# Nanobody designs against flagellar biosynthetic protein FliR

The target was flagellar biosynthetic protein FliR from Pseudomonadota.

Target sequence: MRWIVLLMMGLAFNGQANAEGMLEYKLTIKGGHFFPETVEVPAGVKFKLLITNQGPGPEEFESYELKKESVMGEGVTRPMVFAPLKPGTYPFFGEFHPETAKGRIIAK

Starting nanobody, numbered sequentially rather than by an antibody scheme: QLQLVESGGGLVQAGGSLRLSCTASGSTDFMGWFRQGPGKEREFVAYIDGIGGSAYYADSVKGRFTISRDNAKNTLYLQMNSLKSEDTAVYYCAAVGLSPSDRLVWGKGTRVTVSS

Predicted starting complex, target first:
Amino acid sequence: MRWIVLLMMGLAFNGQANAEGMLEYKLTIKGGHFFPETVEVPAGVKFKLLITNQGPGPEEFESYELKKESVMGEGVTRPMVFAPLKPGTYPFFGEFHPETAKGRIIAK
Amino acid sequence: QLQLVESGGGLVQAGGSLRLSCTASGSTDFMGWFRQGPGKEREFVAYIDGIGGSAYYADSVKGRFTISRDNAKNTLYLQMNSLKSEDTAVYYCAAVGLSPSDRLVWGKGTRVTVSS
């Protein structure tokens, strides 16, 4: 199934629509760091993160404000669906590398 | 809420062995061992990814440590052989319960001291 890129006018989002029309963003964990550290999404639009942990070792995606948490072993990809967000900045982190595994979702 | 209790820590001479246990109060998915040495950040040691999952090891312990779990007893084990002074740490068990709402939980830790 091909990815369809949805371009939001005046906004630079790196998401691609999946086969069901939902915006999808890739997030990679490597060496206790998130790539990218900042995920920009359109406010008011449902979206999905595909989170892959390349290791070494386990890592976590956790956001208190979004009430999301998932532990991922090395080589695991985890899809997470998010309800539409109000404009704002939504921090996330990984508890196994709290000093480096940090990032944010910016809805605008 | 899931609770974890570690045991089996102690004082051991370099080259010796210890076996750690971690008993969970309920069924778990992810289970793993982590450690924090003096003045260091907590680091990954070994984990089992799910009930029937494979074992994974940090490079520093491969070939010396063996992780296993007994799901009927909700217990995770760490067999530590050929211990070195750099293995001195508080060892923590971490686990996630089977419920989608379960969060990552940590034990209080068990101290391992490796003397020369």
């Amino acid at each position: 199934m091909r990815w369809i890129v949805l371009l939001m006018m005046g906004l630079a989002f790196n998401g691609q629509a999946n086969a069901e029309g939902m915006l999808e963003y890739k997030l990679t964990i490597k060496g206790g760091h998130f790539f990218p550290e900042t995920v920009e999404v359109p406010a008011g639009v449902k979206f999905k993160l595909l989170i892959t942990n390349q290791g070494p070792g386990p890592e976590e995606f956790e956001s208190y404000e979004l009430k999301k948490e998932s532990v991922m072993g090395e080589g695991v990809t985890r899809p997470m669906v998010f309800a539409p967000l109000k404009p704002g900045t939504y921090p996330f982190f990984g508890e196994f590398h709290p000093e480096t595994a940090k990032g944010r979702i910016i809805a605008k | 809420q899931l609770q974890l209790v570690e045991s089996g820590g102690g004082l051991v001479q370099a080259g010796g062995s210890l076996r750690l246990s971690c008993t969970a109060s309920g069924s778990t998915d992810f289970m793993g061992w982590f450690r924090q040495g003096p003045g260091k950040e907590r680091e990954f040691v070994a984990y089992i990814d799910g009930i029937g999952g494979s074992a994974y090891y940090a490079d520093s312990v491969k070939g010396r440590f063996t992780i296993s779990r007994d799901n009927a007893k909700n217990t995770l084990y760490l067999q530590m052989n050929s211990l070195k002074s750099e293995d001195t740490a508080v060892y923590y068990c971490a686990a996630v319960g089977l419920s989608p709402s379960d969060r990552l939980v940590w034990g209080k830790g068990t101290r391992v001291t490796v003397s020369s």

All structures and binding effects described here were computed, and none were measured.

## Binder loops and the surface around target P58, V71 and F96

With G52S/S99V in the binder, predicted binding weakened relative to the starting design. Neither G52 nor S99 had kept a steady contact with the target, yet the variant could not be placed on it reliably. The contacts did not explain the loss, and the starting design remained the running best.

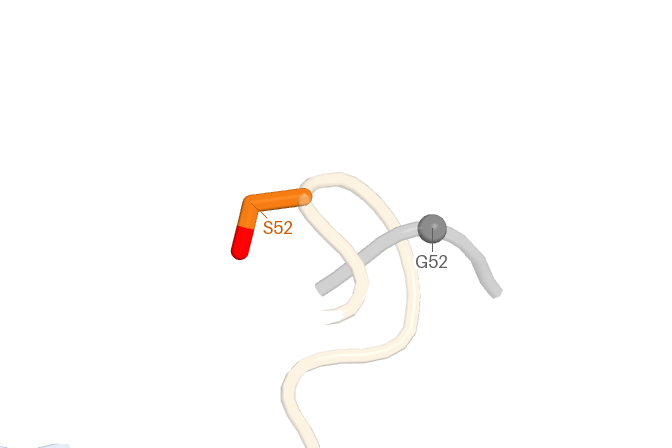
Binder mutation G52S, with the old side chain in gray and the new one in orange; target residues, blue in close-ups, were too distant to be drawn here. Here and below, any dashes link polar atoms that lie close in one sampled model; the text follows the consensus of the predictions, so the two can differ.

The F30V/L104N design was classed as strongly affinity-reducing in the prediction. Binder F30 had rested against target P58, V71 and F96. Binder L104 had touched target V71, E95 and F96 while its backbone hydrogen-bonded to target E69. No dependable bound structure emerged for the variant. Shrinking one hydrophobic side chain and making the other polar probably left this largely nonpolar patch poorly covered, though the two effects could not be separated.

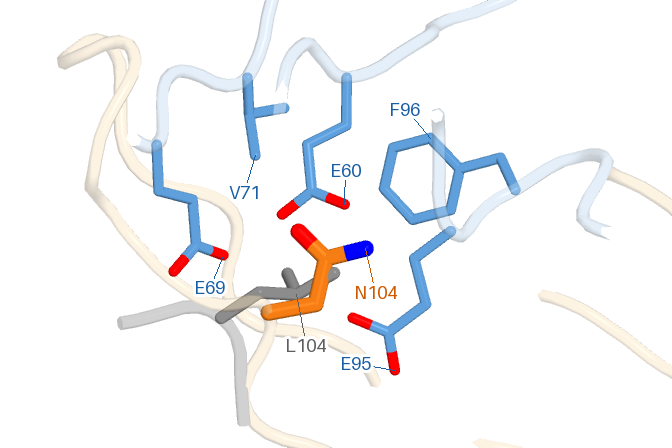
L104N, with the variant laid onto the earlier design's pose, beside target E60, E69, V71, E95 and F96.

The F30W/Y47M/D49I variant was predicted to associate far less readily than the running best, and its position on the target was uncertain. Binder Y47 had lain against target G57, P58 and G73 and hydrogen-bonded to the backbone of target E74, while binder D49 had only grazed target G73 and V76. Methionine lacks tyrosine's ring and hydroxyl, and tryptophan may have been too bulky for the space F30 had filled. Any of the three mutations could have contributed.

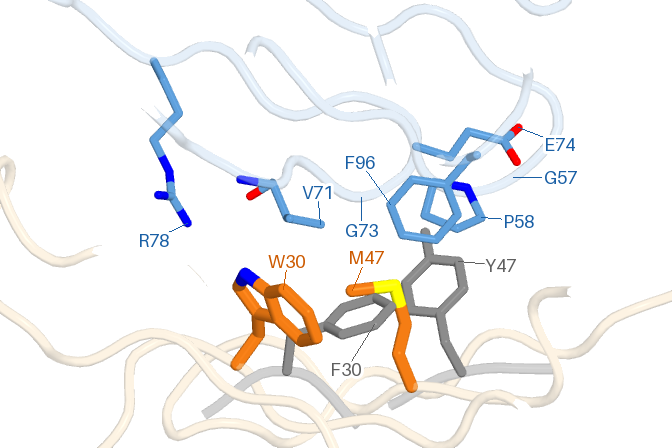
Y47M and F30W near target G57, P58, V71, G73, E74 and F96.

Bearing only the L104I substitution, the binder was expected to bind much less strongly. Leucine's contacts with target E69, V71, E95 and F96 gave way to an unresolved binding mode. The two side chains are equal in size and both hydrophobic, but isoleucine branches next to the backbone. The result suggested that shape mattered here, perhaps because early branching hindered the backbone hydrogen bond to target E69.

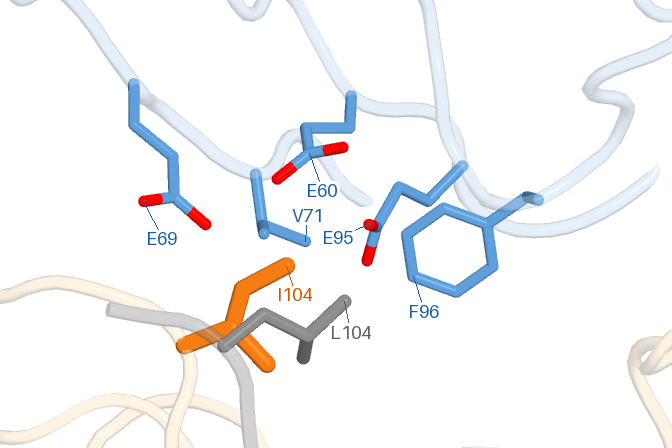
L104I among target E60, E69, V71, E95 and F96.

## Binder position 47 and the target strand from E69 to V71

In terms of predicted binding, D29S/Y47W/D102F made the binder superior to the running best. Binder position 29 had no steady contact before or after. At binder position 47, tryptophan kept the contact with target P58 and reached target F96, giving up tyrosine's other partners. Binder D102 had made no lasting contact, whereas F102 leaned on target R78 and formed a backbone-to-backbone hydrogen bond with target V71.

The whole binder also shifted. Its F34 gained a contact with target E95, its R42 formed a salt bridge with that same glutamate, and its F44 met target F96. Binder F30 lost target P58, V71 and F96. Added aromatic surface and the removal of two negative charges plausibly suited this glutamate-rich site, but no single mutation could be credited. All three were carried forward.

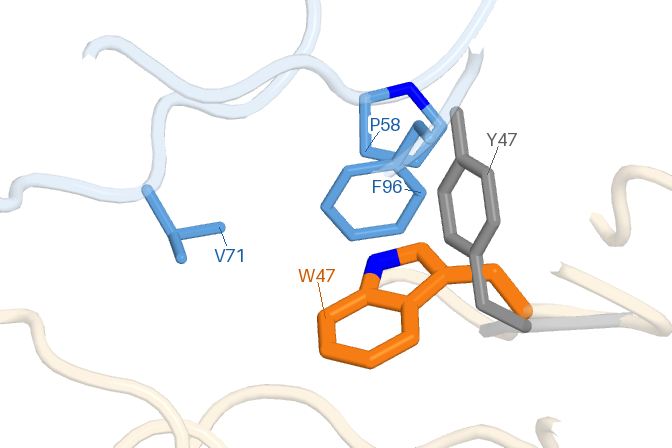
Y47W, with the old binder laid onto the new pose, beside target P58, V71 and F96.

For the Y56T/R103Q/L104I variant, computed affinity declined sharply, and no trustworthy complex was obtained. Binder Y56 had covered target G57 and P58 and hydrogen-bonded to target E74. Binder R103 had formed a salt bridge with target E69, and binder L104 had contacted target E69 and V71. Threonine offers less reach than tyrosine, and glutamine carries no charge. However, L104I had already been damaging alone and may have been enough to account for the loss.

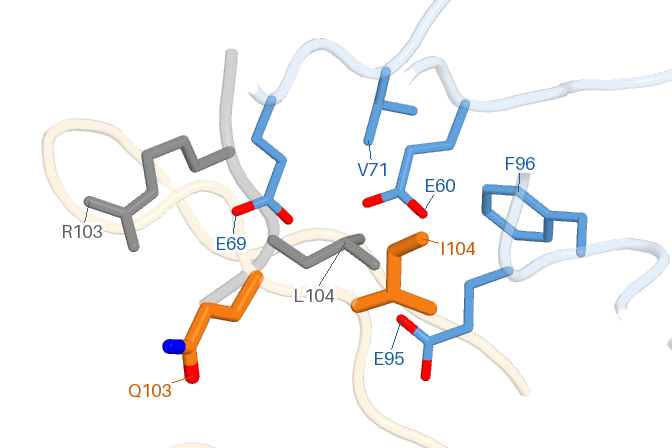
L104I and R103Q with target E60, E69, V71, E95 and F96.

## Binder positions 102 to 104 and the target's charged residues

With R103K/L104K, modelled binding improved greatly. Binder K103 still touched target E69 but lost the salt bridge that arginine had made. Binder K104 preserved leucine's backbone hydrogen bond to target E69 and its contact with target V71, and it added salt bridges to target E60, E62, E69 and E95.

Lysine's unbranched carbon chain can lie along a nonpolar surface while its charged tip reaches surrounding carboxylates. The contacts therefore pointed to K104 as the likelier source of the gain, although neither mutation was tried alone. This design became the running best.

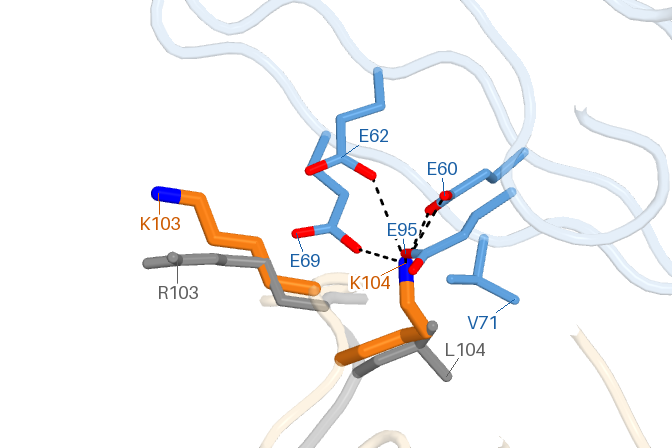
L104K and R103K beside target E60, E62, E69, V71 and E95.

The prediction classed G50V/F102A/K104P as strongly affinity-reducing, with no settled placement on the target. Binder G50 had lacked a steady contact, but binder F102 had lain against target S70 and R78, and alanine has little surface to offer them. Proline at binder position 104 removed both the positive charge and the backbone NH available for hydrogen bonding. These changes probably undermined the loop's hold on the target strand.

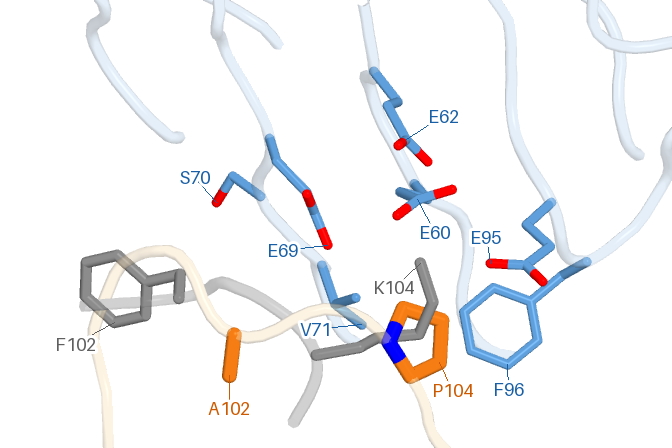
K104P and F102A near target E60, E62, E69, S70, V71 and E95.

The W47Y/F102R design was expected to associate with the target much less readily than the running best. Binder Y47 kept target P58 but lost target F96, which binder F30 now touched. Binder R102 retained the contacts with target S70 and R78 and the backbone bond to target V71, but it brought a positive charge close to that of R78. Repulsion, the smaller ring at position 47, or both may have been responsible. Even an acidic site can contain a spot ill suited to a basic residue.

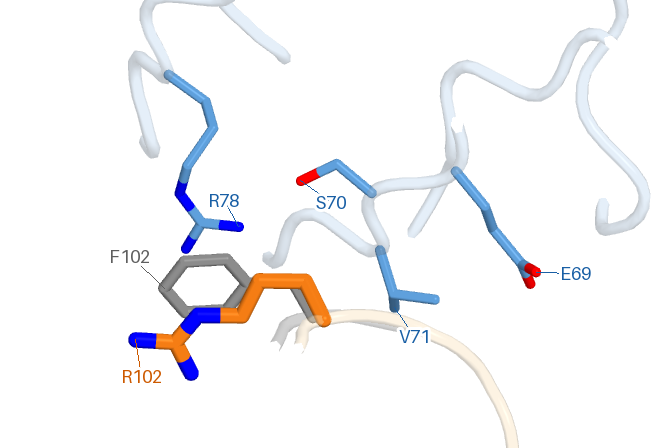
F102R with target E69, S70, V71 and R78.

Carrying K104Y alone, the binder was predicted to bind far less strongly and could no longer be positioned with confidence. Tyrosine could not replace lysine's salt bridges to target E60, E62, E69 and E95, and its rigid ring may have fitted poorly among them. This single mutation showed how heavily the running best depended on position 104.

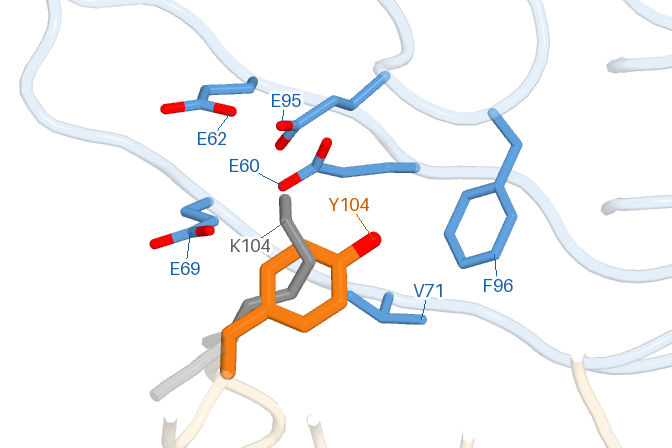
K104Y among target E60, E62, E69, V71, E95 and F96.

In modelled binding, Y56Q/K104I left the binder far inferior to the running best, without a well-defined complex. Binder position 56 lost the ring that had covered target G57 and P58, and position 104 lost the charge that had paired with the target's glutamates. The outcome matched the earlier designs with isoleucine at 104, so it revealed little about Y56Q itself.

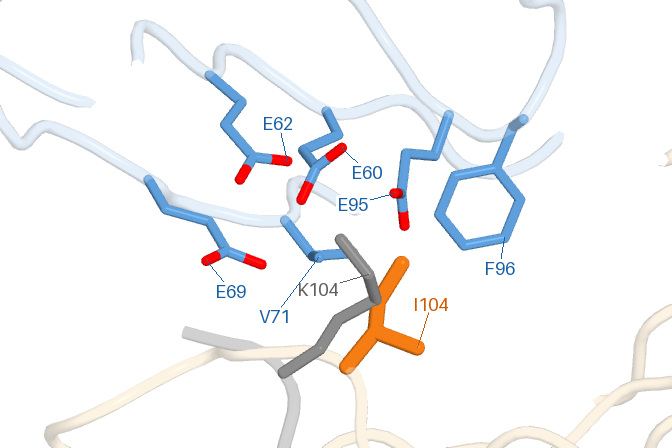
K104I beside target E60, E62, E69, V71, E95 and F96.

## Side chains facing target V71, P58 and R78

For the F30M variant, predicted affinity improved. Binder F30 had no steady target contact in the running best, whereas M30 settled against target V71. A flexible, unbranched hydrophobic side chain could presumably reach the valine in the shifted pose more easily than a rigid ring. The mutation was kept in the new running best.

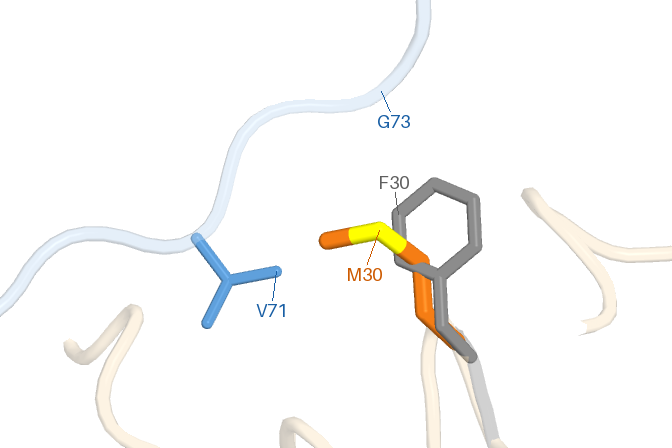
F30M next to target V71 and G73.

With D49T/Y56E/F102L, computed binding weakened. Binder D49 had only brushed target G73 and E74, and T49 made no steady contact. Binder E56 still touched target G57 and P58, but it replaced tyrosine's hydrogen bond to target E74 with a nearby like charge. Binder L102 kept phenylalanine's partners, target S70, V71 and R78. Repulsion from target E74 was the most visible explanation, though the other mutations may have contributed.

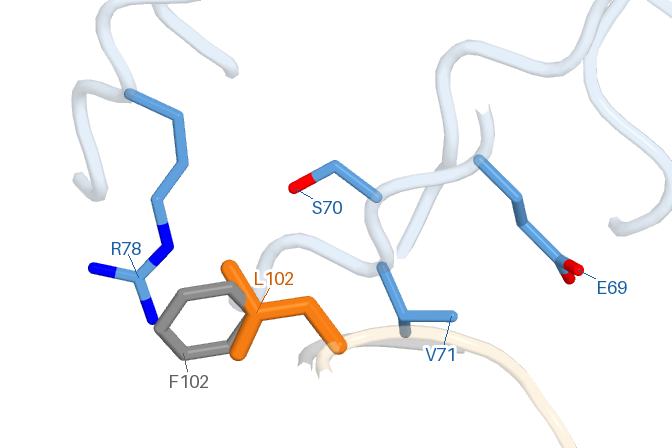
F102L with target E69, S70, V71 and R78.

The W47M/F102L design was predicted to be strongly affinity-reducing. Binder M47 still met target P58 and F96, and binder L102 still met target S70 and R78 while bonding to the backbone of target V71. The unchanged partners did not explain the loss. One possibility was that broad aromatic faces fitted these surfaces more closely than the smaller aliphatic side chains did.

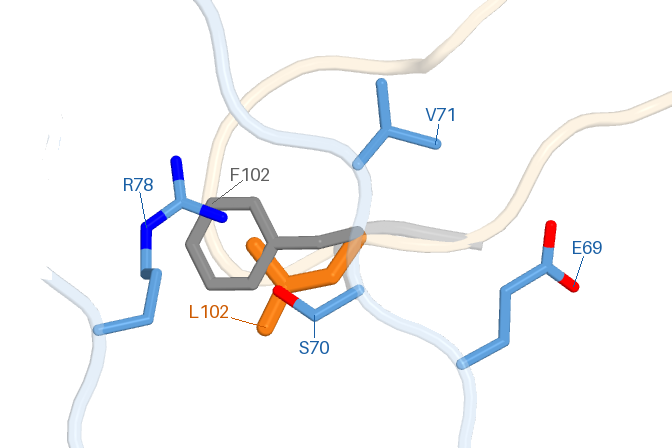
F102L, from the W47M/F102L design, beside target E69, S70, V71 and R78.

## The target's glutamate cluster and neighboring nonpolar surface

The M30I/D49H/K104H variant was modelled as associating far less readily than the running best, and its binding mode remained unclear. Histidine is shorter than lysine and mostly uncharged at neutral pH, so it was unlikely to sustain the salt bridges of binder K104. Isoleucine may also have reached target V71 less well than binder M30 had. The effect of replacing the binder's peripheral D49 could not be distinguished.

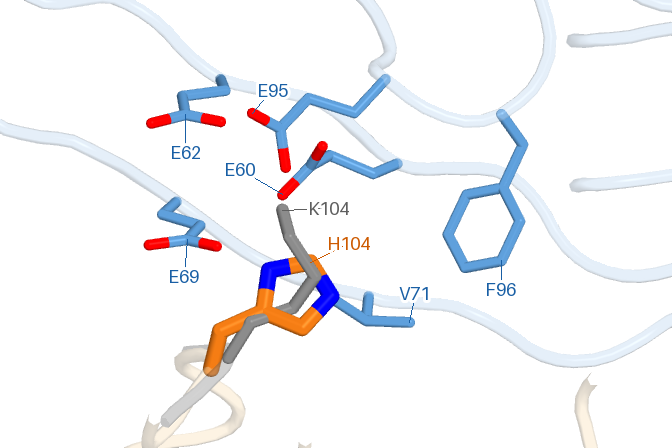
K104H among target E60, E62, E69, V71, E95 and F96.

Bearing W47E/K104N, the binder was expected to bind much less strongly, and it found no reliable position on the target. Glutamate replaced the ring that had covered target P58 and F96, while a short, neutral asparagine replaced the lysine that had bridged the target's glutamates. Both mutations also made the binder more negative, which was probably unfavorable at this acidic site.

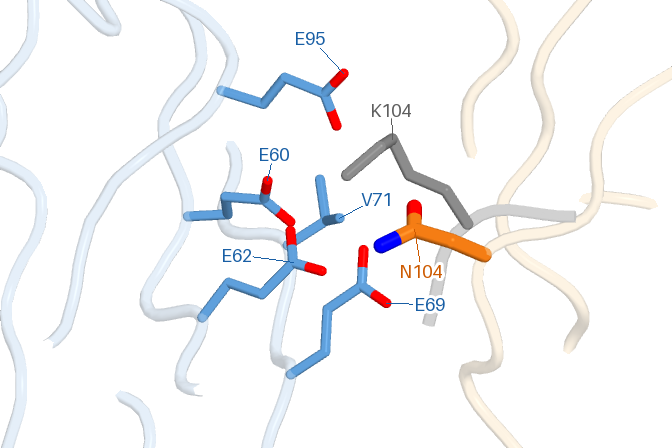
K104N, with the variant laid onto the earlier design's pose, near target E60, E62, E69, V71 and E95.

## The interface as a whole

The best design overall carried D29S/F30M/Y47W/D102F/R103K/L104K. Its interface was modelled with confidence, and it was predicted to bind far better than the starting nanobody.

Final sequence: QLQLVESGGGLVQAGGSLRLSCTASGSTSMMGWFRQGPGKEREFVAWIDGIGGSAYYADSVKGRFTISRDNAKNTLYLQMNSLKSEDTAVYYCAAVGLSPSFKKVWGKGTRVTVSS

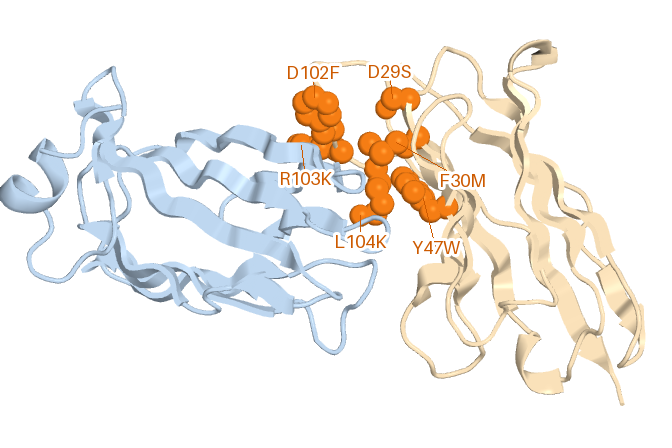
The final complex, with the target in pale blue, the binder in pale orange and the side chains that differ from the start as orange spheres.

The predictions favored lysine at binder position 104, where it paired with target E60, E62, E69 and E95 while lying against target V71. Backbone hydrogen bonds from binder positions 102 and 104 held the same loop along the target strand. Around that loop, the favored side chains were aromatic: binder W47 on target P58 and F96, binder F102 on target S70 and R78, and binder Y56 on target G57 and P58 with a hydrogen bond to target E74. The evidence for these rings came only from combined mutations. At binder position 30, flexible methionine was preferred to phenylalanine in the shifted pose.

Binder K103 added a contact with target E69. Binder F34, R42, F44 and W106 surrounded target E95 and F96, and binder V96 touched target V71, but these five positions were never varied.

The predictions argued against isoleucine or tyrosine at binder position 104, and designs with asparagine, histidine or proline there also fared badly. They likewise disfavored designs that removed the rings at binder positions 47, 56 or 102, or that placed a like charge beside target E74 or R78.